Editing a minibinder against a Panagrolaimus Fe2OG dioxygenase domain-containing protein

The target is an Fe2OG dioxygenase domain-containing protein from Panagrolaimus.

Target sequence: MDSKTTENVMMLSYDRFGHYAPHYDFLNFSTDSDNWWYKTYGDRLATALFIIKTAEKGGGTVFPKMKVVISPEPGDMILWFNANIKFEQEDLSFHGACPILAGRKIAMSLWIRCRQHKDLKCQMNDKILSHELNDIIRNFD

Starting binder: MFMVFRFPGEEFRKLVEEALKGKPDSEREALKAWLENAEKNGSFRVYIFTSEELTEEEKEEALKNFELLLRLLEFILEN

Structure prediction before any mutation:
Amino acid sequence: MDSKTTENVMMLSYDRFGHYAPHYDFLNFSTDSDNWWYKTYGDRLATALFIIKTAEKGGGTVFPKMKVVISPEPGDMILWFNANIKFEQEDLSFHGACPILAGRKIAMSLWIRCRQHKDLKCQMNDKILSHELNDIIRNFD
Amino acid sequence: MFMVFRFPGEEFRKLVEEALKGKPDSEREALKAWLENAEKNGSFRVYIFTSEELTEEEKEEALKNFELLLRLLEFILEN
């Protein structure tokens, strides 16, 4: 398994009746997890979903707890935070792929993990994410 | 609620093209197709959402974090 591409990128291809049940991308592993990717890069802070090809019918991206279905176009991106400002699972990030009724859907998900960059620090308390991001924002100029 | 952003694509386009070097063919082809459609549209749209319980300060901070997130995407695509 190549660590550069596999755990942070997933190609998603859906044929007719293909779907993906609603779920969270946030792994919320314990501190004693044996998962090498989690220990090395942290949890999935955010998801960027690149919309490559859309179905002719069906195939939206549903966020049931927001009661929203997003039907983007090729060349669009859906971006959401999987953690809230307390670095807890963001309940509203619960999402899924609606069934394909006609055509095909192709998307690529990219998971942005907390420890992939030194400027982004993720800890298990409610003060860290907001504080560290303020420091990063000041350096954006 | 969610928010829709539109980006001028040129800076991000260059980062995507540079990041495609050395990637598997399936990822390269997918990102190239994505980029072609974003260029056809004149920009790409980003759908983002935040918790509905955010204060006005937290909402403003979330928007700043979104800009940071785009900057982090360039690093992720490079690595």

All structures here are computed, so every effect on binding is a prediction, not a measurement.

Design 1 applies F2L, L31D and F44Y to the starting binder. Helical Leu31 rests on target Phe50 and Met108, strand residue Phe44 touches target Met77, and Phe2 has no stable partner. In the model, these edits probably impair binding severely. No reliable placement emerges. A charged aspartate against a greasy patch is the likeliest cause, though it is not tested alone.

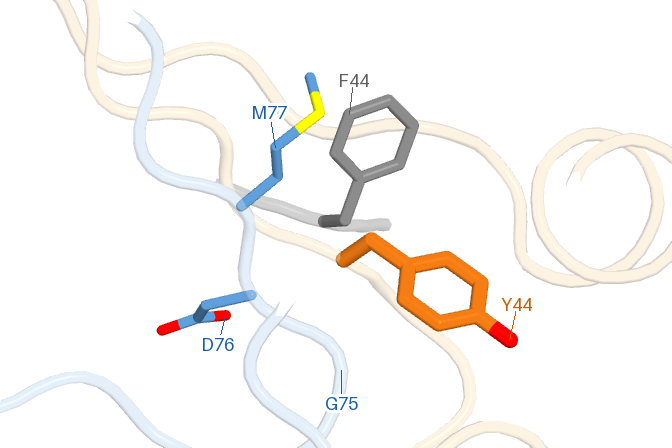
F44Y near target Gly75, Asp76 and Met77, with the old side chain gray, the new one orange and target residues blue. Dashes in these pictures mark polar contacts in a single prediction; some don't hold up in repeat predictions, and the text doesn't count them.

Design 2 tries F2V, N37I and R71F. Of the old residues, only Asn37 in helix 2 holds a contact, with target Pro74. Predicted effect on the target: probable impairment. Ile37 reaches target Pro74 and Gly75, but the binder shifts and its Ala30 leaves target Ile52. Val2 and Phe71 find no steady partner, so the added aromatic ring seems to buy nothing.

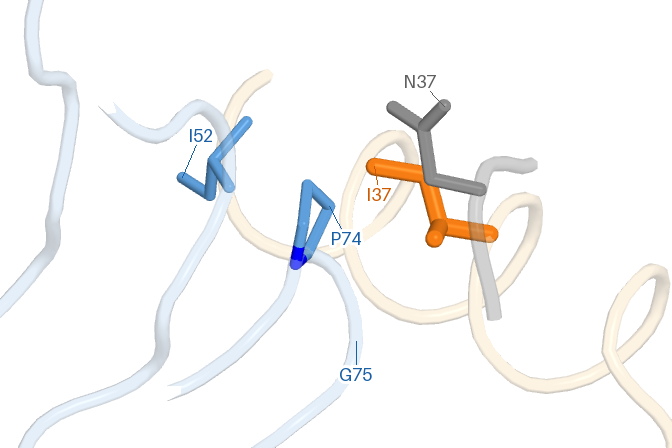
N37I beside target Ile52, Pro74 and Gly75.

Design 3 combines A30E, N37T and F75W. In helix 2, Ala30 sits against target Met11 and Ile52, and Asn37 against target Pro74. In helix 3, Phe75 meets target His117. When these edits are applied, predicted contact with the target should weaken sharply. The binder has no dependable position, perhaps because a long, charged glutamate cannot fit alanine's nonpolar space.

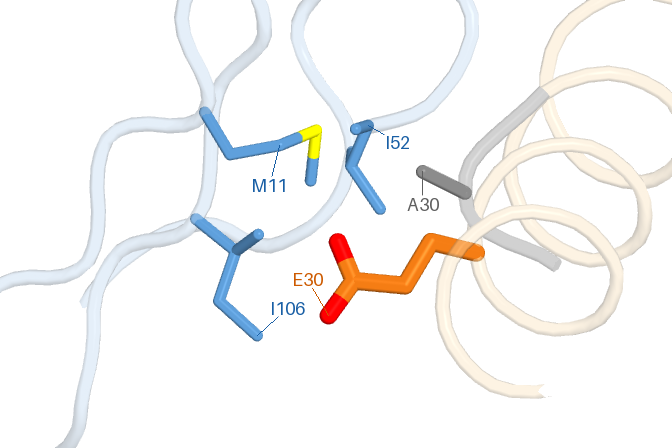
A30E laid onto the earlier pose, with target Met11, Ile52 and Ile106.

Design 4 makes E27P, N37D and L73M. The binder's Glu27 touches target Val9, its Asn37 target Pro74, and its Leu73 target Leu110 and Ile112. With these edits, the modelled association seems to deteriorate badly. The docking becomes uncertain. Proline cannot donate a backbone hydrogen bond and may disturb helix 2, though the other edits could contribute.

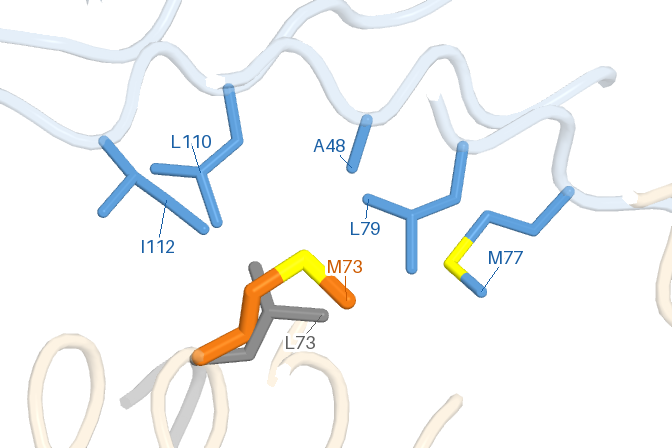
L73M near target Met77, Leu79, Leu110 and Ile112.

Design 5 pairs F2M, at a position without lasting contact, with L68E and L69Q in helix 3. Leu68 lies against target Leu133 and Ile136, and Leu69 against target Leu79 and Ile112. Per the model, the edits probably impair recognition of the target. No trustworthy complex forms, plausibly because polar side chains now face a hydrophobic surface.

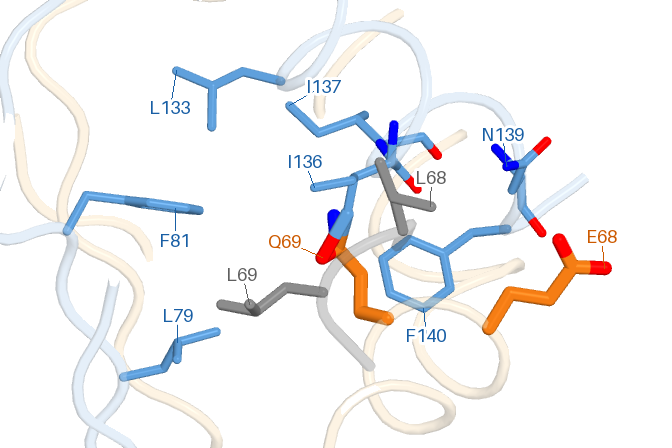
L69Q and L68E near target Leu79, Phe81, Leu133 and Ile136.

Design 6 introduces W34R, R45D and L72I. Trp34 covers target Phe50, Ile51 and Gly75 and hydrogen bonds to the backbone of target Gly75 and Asp76. Arg45, on strand 2, forms salt bridges with target Glu73 and Asp76 and pairs its backbone with target Met77. Leu72 touches target His117. These edits probably impair predicted binding greatly. The model cannot place the binder with confidence. Likely reasons are the lost indole ring and a new aspartate facing the target's acids.

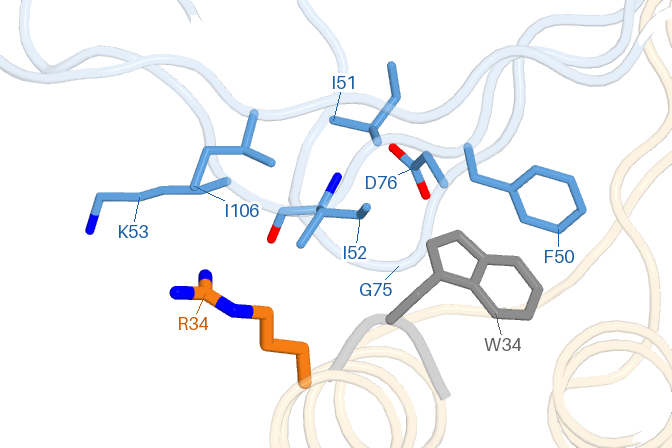
W34R laid onto the earlier pose, with target Phe50, Ile51, Gly75 and Asp76.

Design 7 tests F44N, Y47A and K64L. Phe44 touches target Met77, and Lys64 has no steady partner. Tyr47 lies across target Ile70, Pro72, Asp76 and Ile78, its backbone paired with target Met77 and Leu79. Computed effect on the target: probable impairment. The binder shifts, and Asn44 and Ala47 only graze the surface. Leu64 finds target Ile137, which apparently cannot make up for the lost aromatic packing and strand pairing.

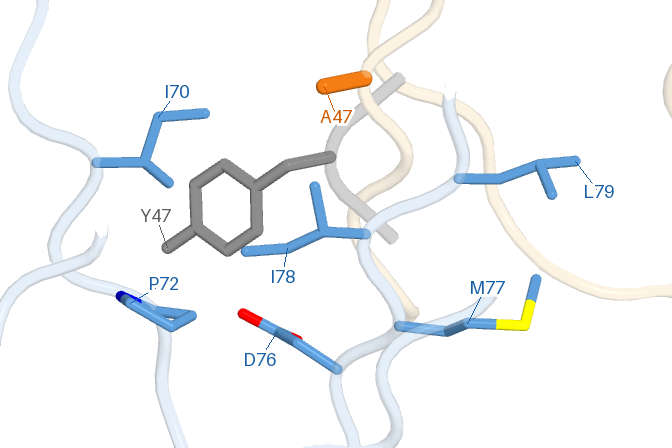
Y47A near target Ile70, Pro72, Asp76 and Ile78.

Design 8 brings W34F, L70P and R71Y. Trp34 packs around target Phe50 and hydrogen bonds to the backbone at target Gly75 and Asp76, while Leu70 and Arg71 lack stable contacts. When the edits are applied, modelled contact with the target should weaken. In a shifted pose, Phe34 still touches those residues but loses the hydrogen bonds, as phenylalanine has no ring NH. Pro70 and Tyr71 gain no partners, and the proline may strain helix 3.

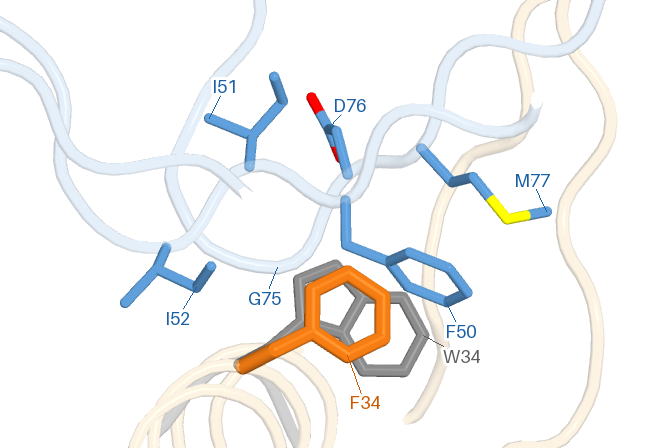
W34F among target Phe50, Ile51, Gly75 and Asp76.

Design 9 uses T50I, L72I and L73V. Thr50 on strand 2 has no lasting contact, Leu72 meets target His117, and Leu73 meets target Leu110 and Ile112. With these edits, the predicted association seems to hold. The binder moves, with Ile72 reaching target Ile112, His117 and Leu120, and Val73 target Phe50 and Leu110. Ile50 makes a backbone hydrogen bond to target Ile136. This face of helix 3 appears to tolerate similar aliphatic residues. The edits are not kept.

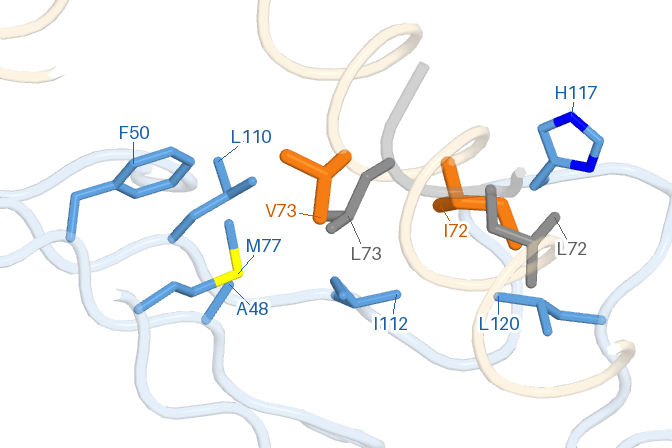
L73V and L72I near target Phe50, Leu110, Ile112, His117 and Leu120.

Design 10 places F66W, L69F and R71W in helix 3. Only Leu69 starts with steady contacts, to target Leu79 and Ile112. Per the model, the edits probably leave recognition of the target intact. The pose changes, bringing Phe69 to target Met77 and Trp71 to target Leu133 and Ile136, while Trp66 stays unengaged. The binder's Leu72 loses target His117 and its Leu73 loses target Leu110, so gains and losses may cancel. The starting binder remains the best design so far.

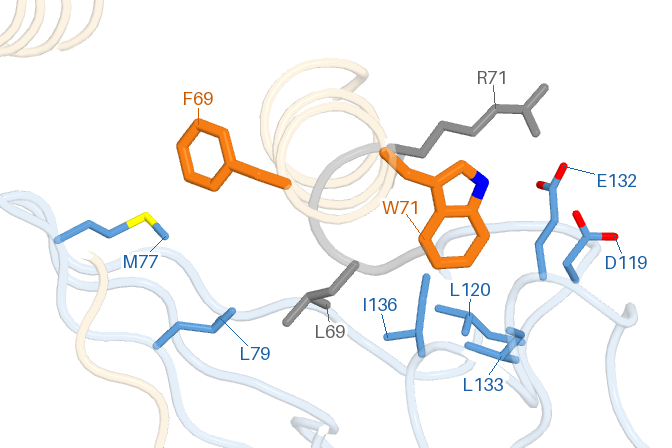
R71W and L69F near target Met77, Leu79, Leu133 and Ile136.

Design 11 makes F49P, N65I and F66L. Phe49 on strand 2 contacts target Phe63, Met66, Trp80, Leu92 and Ser93. In helix 3, Asn65 touches target Leu133 and Phe66 has no stable partner. In the model, these edits probably improve binding greatly. The binder resettles, with Pro49 against target Phe63, Met66, Ile70 and Trp80, and Ile65 against target Glu132, Leu133 and Ile136. Leu66 brushes target Leu79, and the binder's Phe2 gains target Ile70. A compact ring and a nonpolar replacement for asparagine plausibly suit these greasy patches, although no edit is isolated. This becomes the best design so far, and all three edits carry forward.

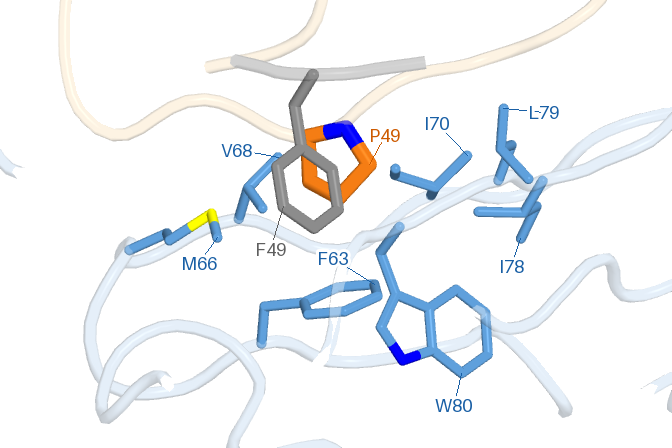
F49P among target Phe63, Met66, Ile70 and Trp80.

Design 12 adds E52L, I76Q and N79F. Loop residue Glu52 touches target Phe140. Ile76 lies against target Leu110, Ile112 and Gln116, and terminal Asn79 touches target Gln116 and hydrogen bonds through its backbone to target Asn8. Predicted effect on the target: probable impairment. Leu52 meets target Ile137 and Phe79 meets target Tyr41. Gln76 keeps target Ile112 and hydrogen bonds to target Asn8 and the Arg113 backbone, but leaves target Leu110. The polar bonds may not repay the lost hydrophobic contact.

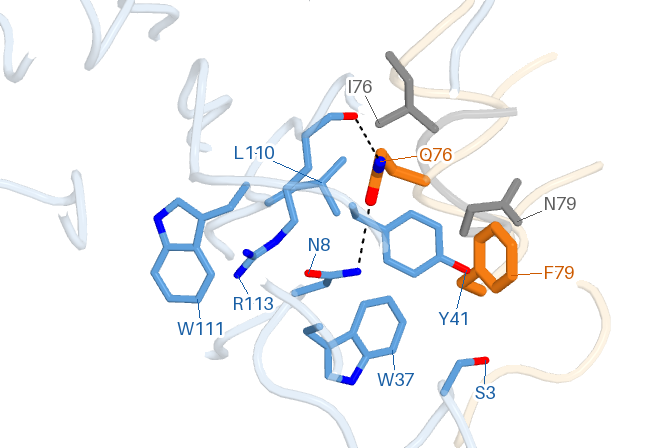
I76Q and N79F near target Asn8, Tyr41, Leu110 and Arg113.

Design 13 tries W34T, S51F and L68N. Trp34 now covers target Phe50, Ile52 and Gly75 and retains its hydrogen bonds. Ser51 only skims target Met66, Leu92 and Phe140, and Leu68 skims target Asp119. When these edits are applied, predicted contact with the target should weaken drastically. No convincing placement remains. Threonine is probably too small to stand in for the indole, in keeping with the other designs that replace Trp34.

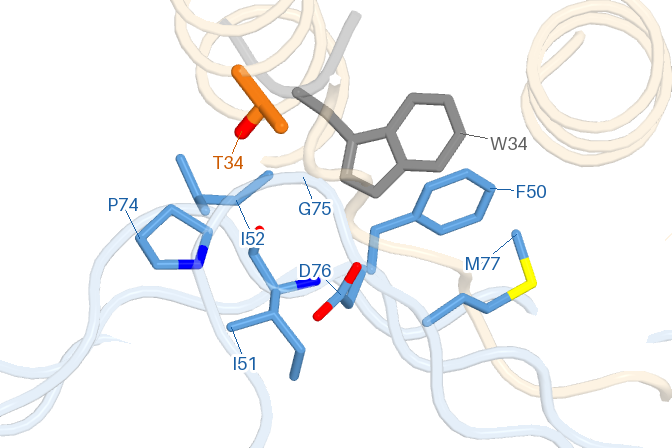
W34T laid onto the earlier pose, with target Phe50, Ile52, Gly75 and Asp76.

Design 14 combines K23A, Y47H and P49I. Loop residue Lys23 has no steady contact, Tyr47 spans target Ile70, Pro72, Asp76 and Ile78, and Pro49 sits in the target's Phe63 and Trp80 patch. With these edits, the modelled association seems to deteriorate sharply. His47 keeps tyrosine's partners and adds a hydrogen bond to target Asp76. Ile49 keeps proline's partners, adds target Ile78 and pairs with the target Leu79 backbone. The binder shifts and its Leu77 leaves target Leu110, but the contacts do not explain so large a drop.

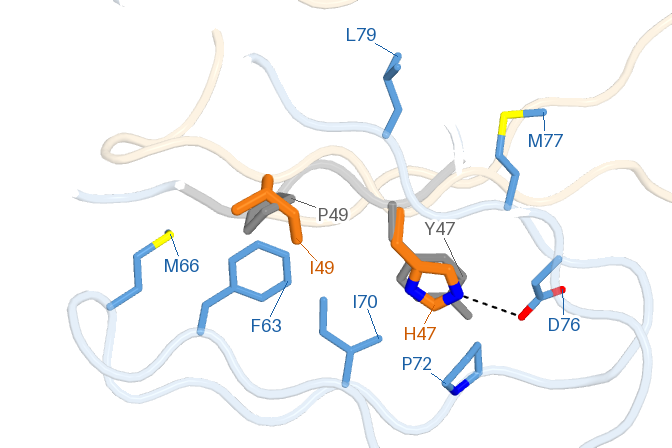
Y47H and P49I near target Phe63, Ile70, Asp76 and Leu79.

Design 15 applies F44S, K64G and I65H. Phe44 now only brushes target Gly75 and Asp76, Lys64 has no stable partner, and Ile65 contacts target Glu132, Leu133 and Ile136. Per the model, the edits probably impair recognition of the target. Ser44 hydrogen bonds to the target Gly75 backbone and Gly64 grazes target Ile137, but His65 retains only target Leu133. A polar ring likely suits this patch less well, and glycine may loosen the helix.

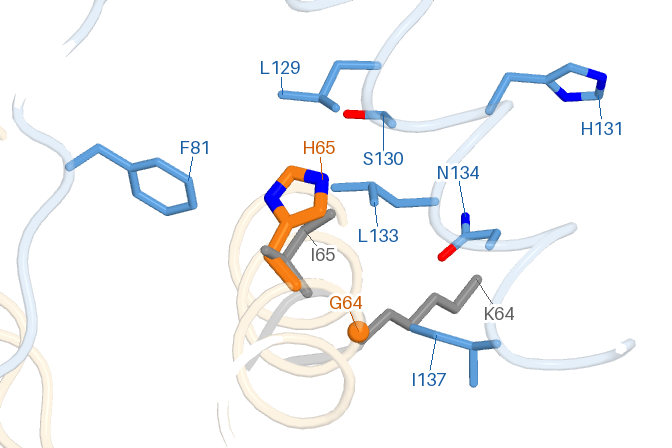
I65H and K64G near target Phe81, Leu133 and Ile137.

Design 16 tests P49E, E61I and I65T. Pro49 rests on target Phe63, Met66, Ile70 and Trp80, and Ile65 on target Glu132, Leu133 and Ile136. Glu61 in helix 3 has no steady contact. These edits probably impair predicted binding severely. In a shifted pose, Glu49 gains backbone pairing with target Leu79 but loses target Trp80. Thr65 touches only target Phe81, and Ile61 finds target Ile137. Making both hydrophobic sites more polar is the likely cost.

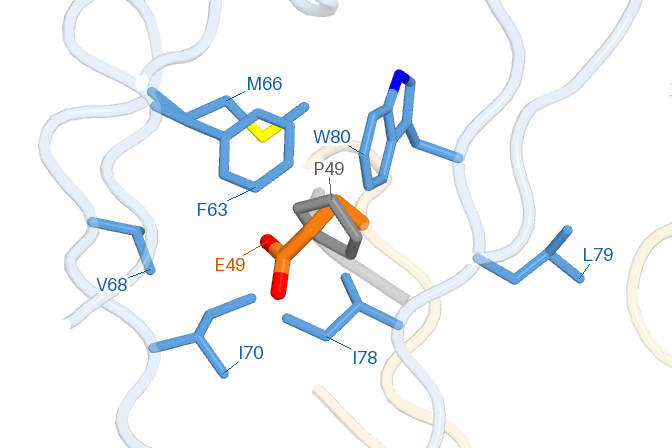
P49E among target Phe63, Met66, Ile70 and Trp80.

Design 17 puts L72W, L73A and F75W into helix 3. Leu72 touches target His117, Phe75 touches target Gln116 and His117, and Leu73 lightly meets target Phe50 and Leu110. Computed effect on the target: probable impairment. Trp72 spreads over target Ile112, Cys114, His117, Leu120 and Phe140, but Trp75 loses target Gln116 and Ala73 just grazes target Leu110. The binder's Arg45 also loses a backbone hydrogen bond to target Asp76. Broader contact at one position evidently does not guarantee a better overall fit.

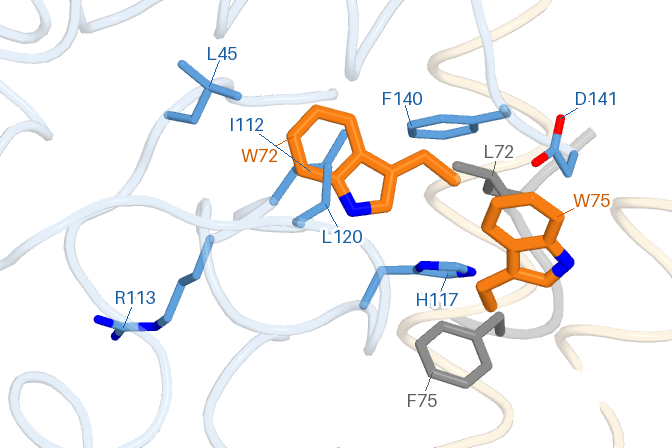
L72W and F75W near target Ile112, His117, Leu120 and Phe140.

Design 18 makes P49Y, A62W and N79Y. Pro49 occupies the target's Phe63 and Trp80 patch, Ala62 brushes target Ile136, and Asn79 contacts target Asn8 and Gln116. When these edits are applied, modelled contact with the target should weaken greatly. Tyr49 touches only target Met66 and Val68, Trp62 has no lasting partner, and Tyr79 meets target Tyr41. Tyrosine may be too bulky to sit where proline does.

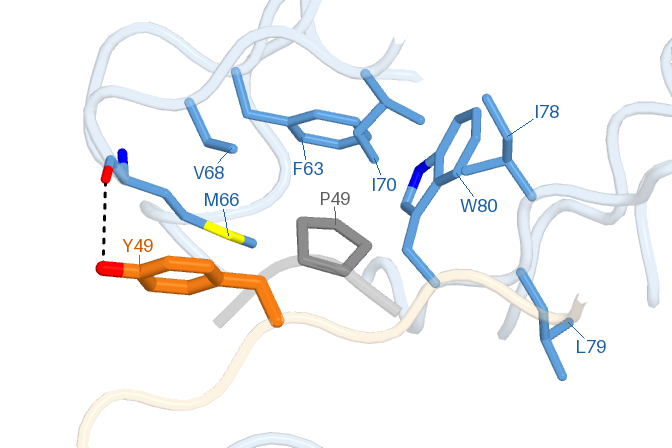
P49Y near target Phe63, Met66, Val68 and Trp80.

Design 19 introduces K14E, E27L and E61R. Glu27 in helix 2 touches target Thr5 and Val9, while Lys14 in helix 1 and Glu61 in helix 3 have no stable partners. With these edits, the predicted association seems to improve. Leu27 contacts target Met108, Arg61 forms a salt bridge with target Asp135, and Glu14 remains unengaged. Extended hydrophobic packing and a complementary charge could both contribute. All three edits are kept.

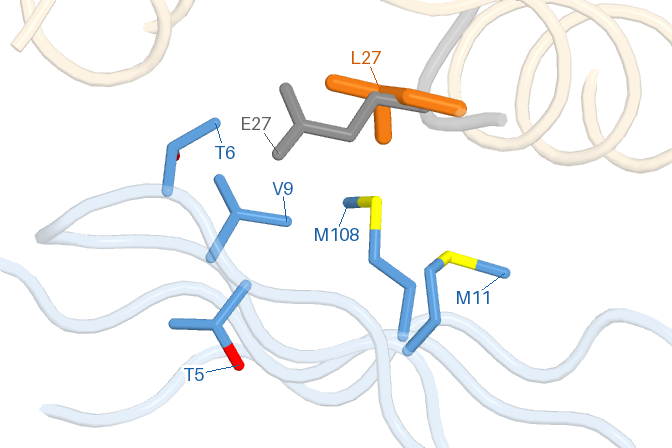
E27L near target Thr5, Val9, Met11 and Met108.

Design 19 is the best overall and is predicted to bind far better than the starting binder, with a confidently modelled interface. It carries K14E, E27L, F49P, E61R, N65I and F66L.

Final binder: MFMVFRFPGEEFRELVEEALKGKPDSLREALKAWLENAEKNGSFRVYIPTSEELTEEEKERALKILELLLRLLEFILEN

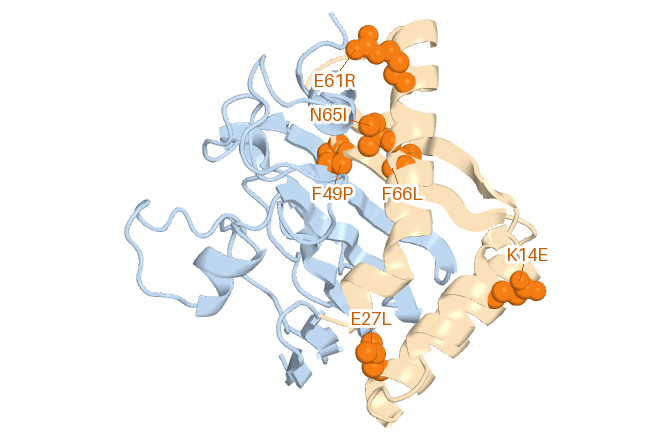
The final complex, with the target pale blue, the binder pale orange and side chains that differ from the start as orange spheres.

The predictions favor a binder that pairs a strand with the backbone of target Met77 and Leu79 and lays helices on the nearby hydrophobic surfaces. On that strand, they favor Arg45 facing target Glu73 and Asp76, aromatic Tyr47 across target Ile70 and Pro72, and compact Pro49 against target Phe63 and Trp80. In helix 2, they favor Trp34, which both covers target Phe50 and hydrogen bonds to the target backbone, with small Ala30 by target Met11 and Ile52 and leucines at 27 and 31 by target Met108.

In helix 3, the predictions favor aliphatic side chains: Ile65 against target Leu133 and Ile136, Leu66 and Leu69 against target Leu79, Leu72 against target His117, and Ile76 against target Leu110 and Ile112. At the edge, a positive charge at binder position 61 complements target Asp135.

Because edits always come in groups, the role of each is inferred. The predictions argue against replacing the binder's Trp34 or Pro49, putting polar or charged residues on its hydrophobic face, placing an acid opposite target Glu73 and Asp76, or adding proline or glycine to its helices. Extra aromatic bulk brings no predicted gain in these designs.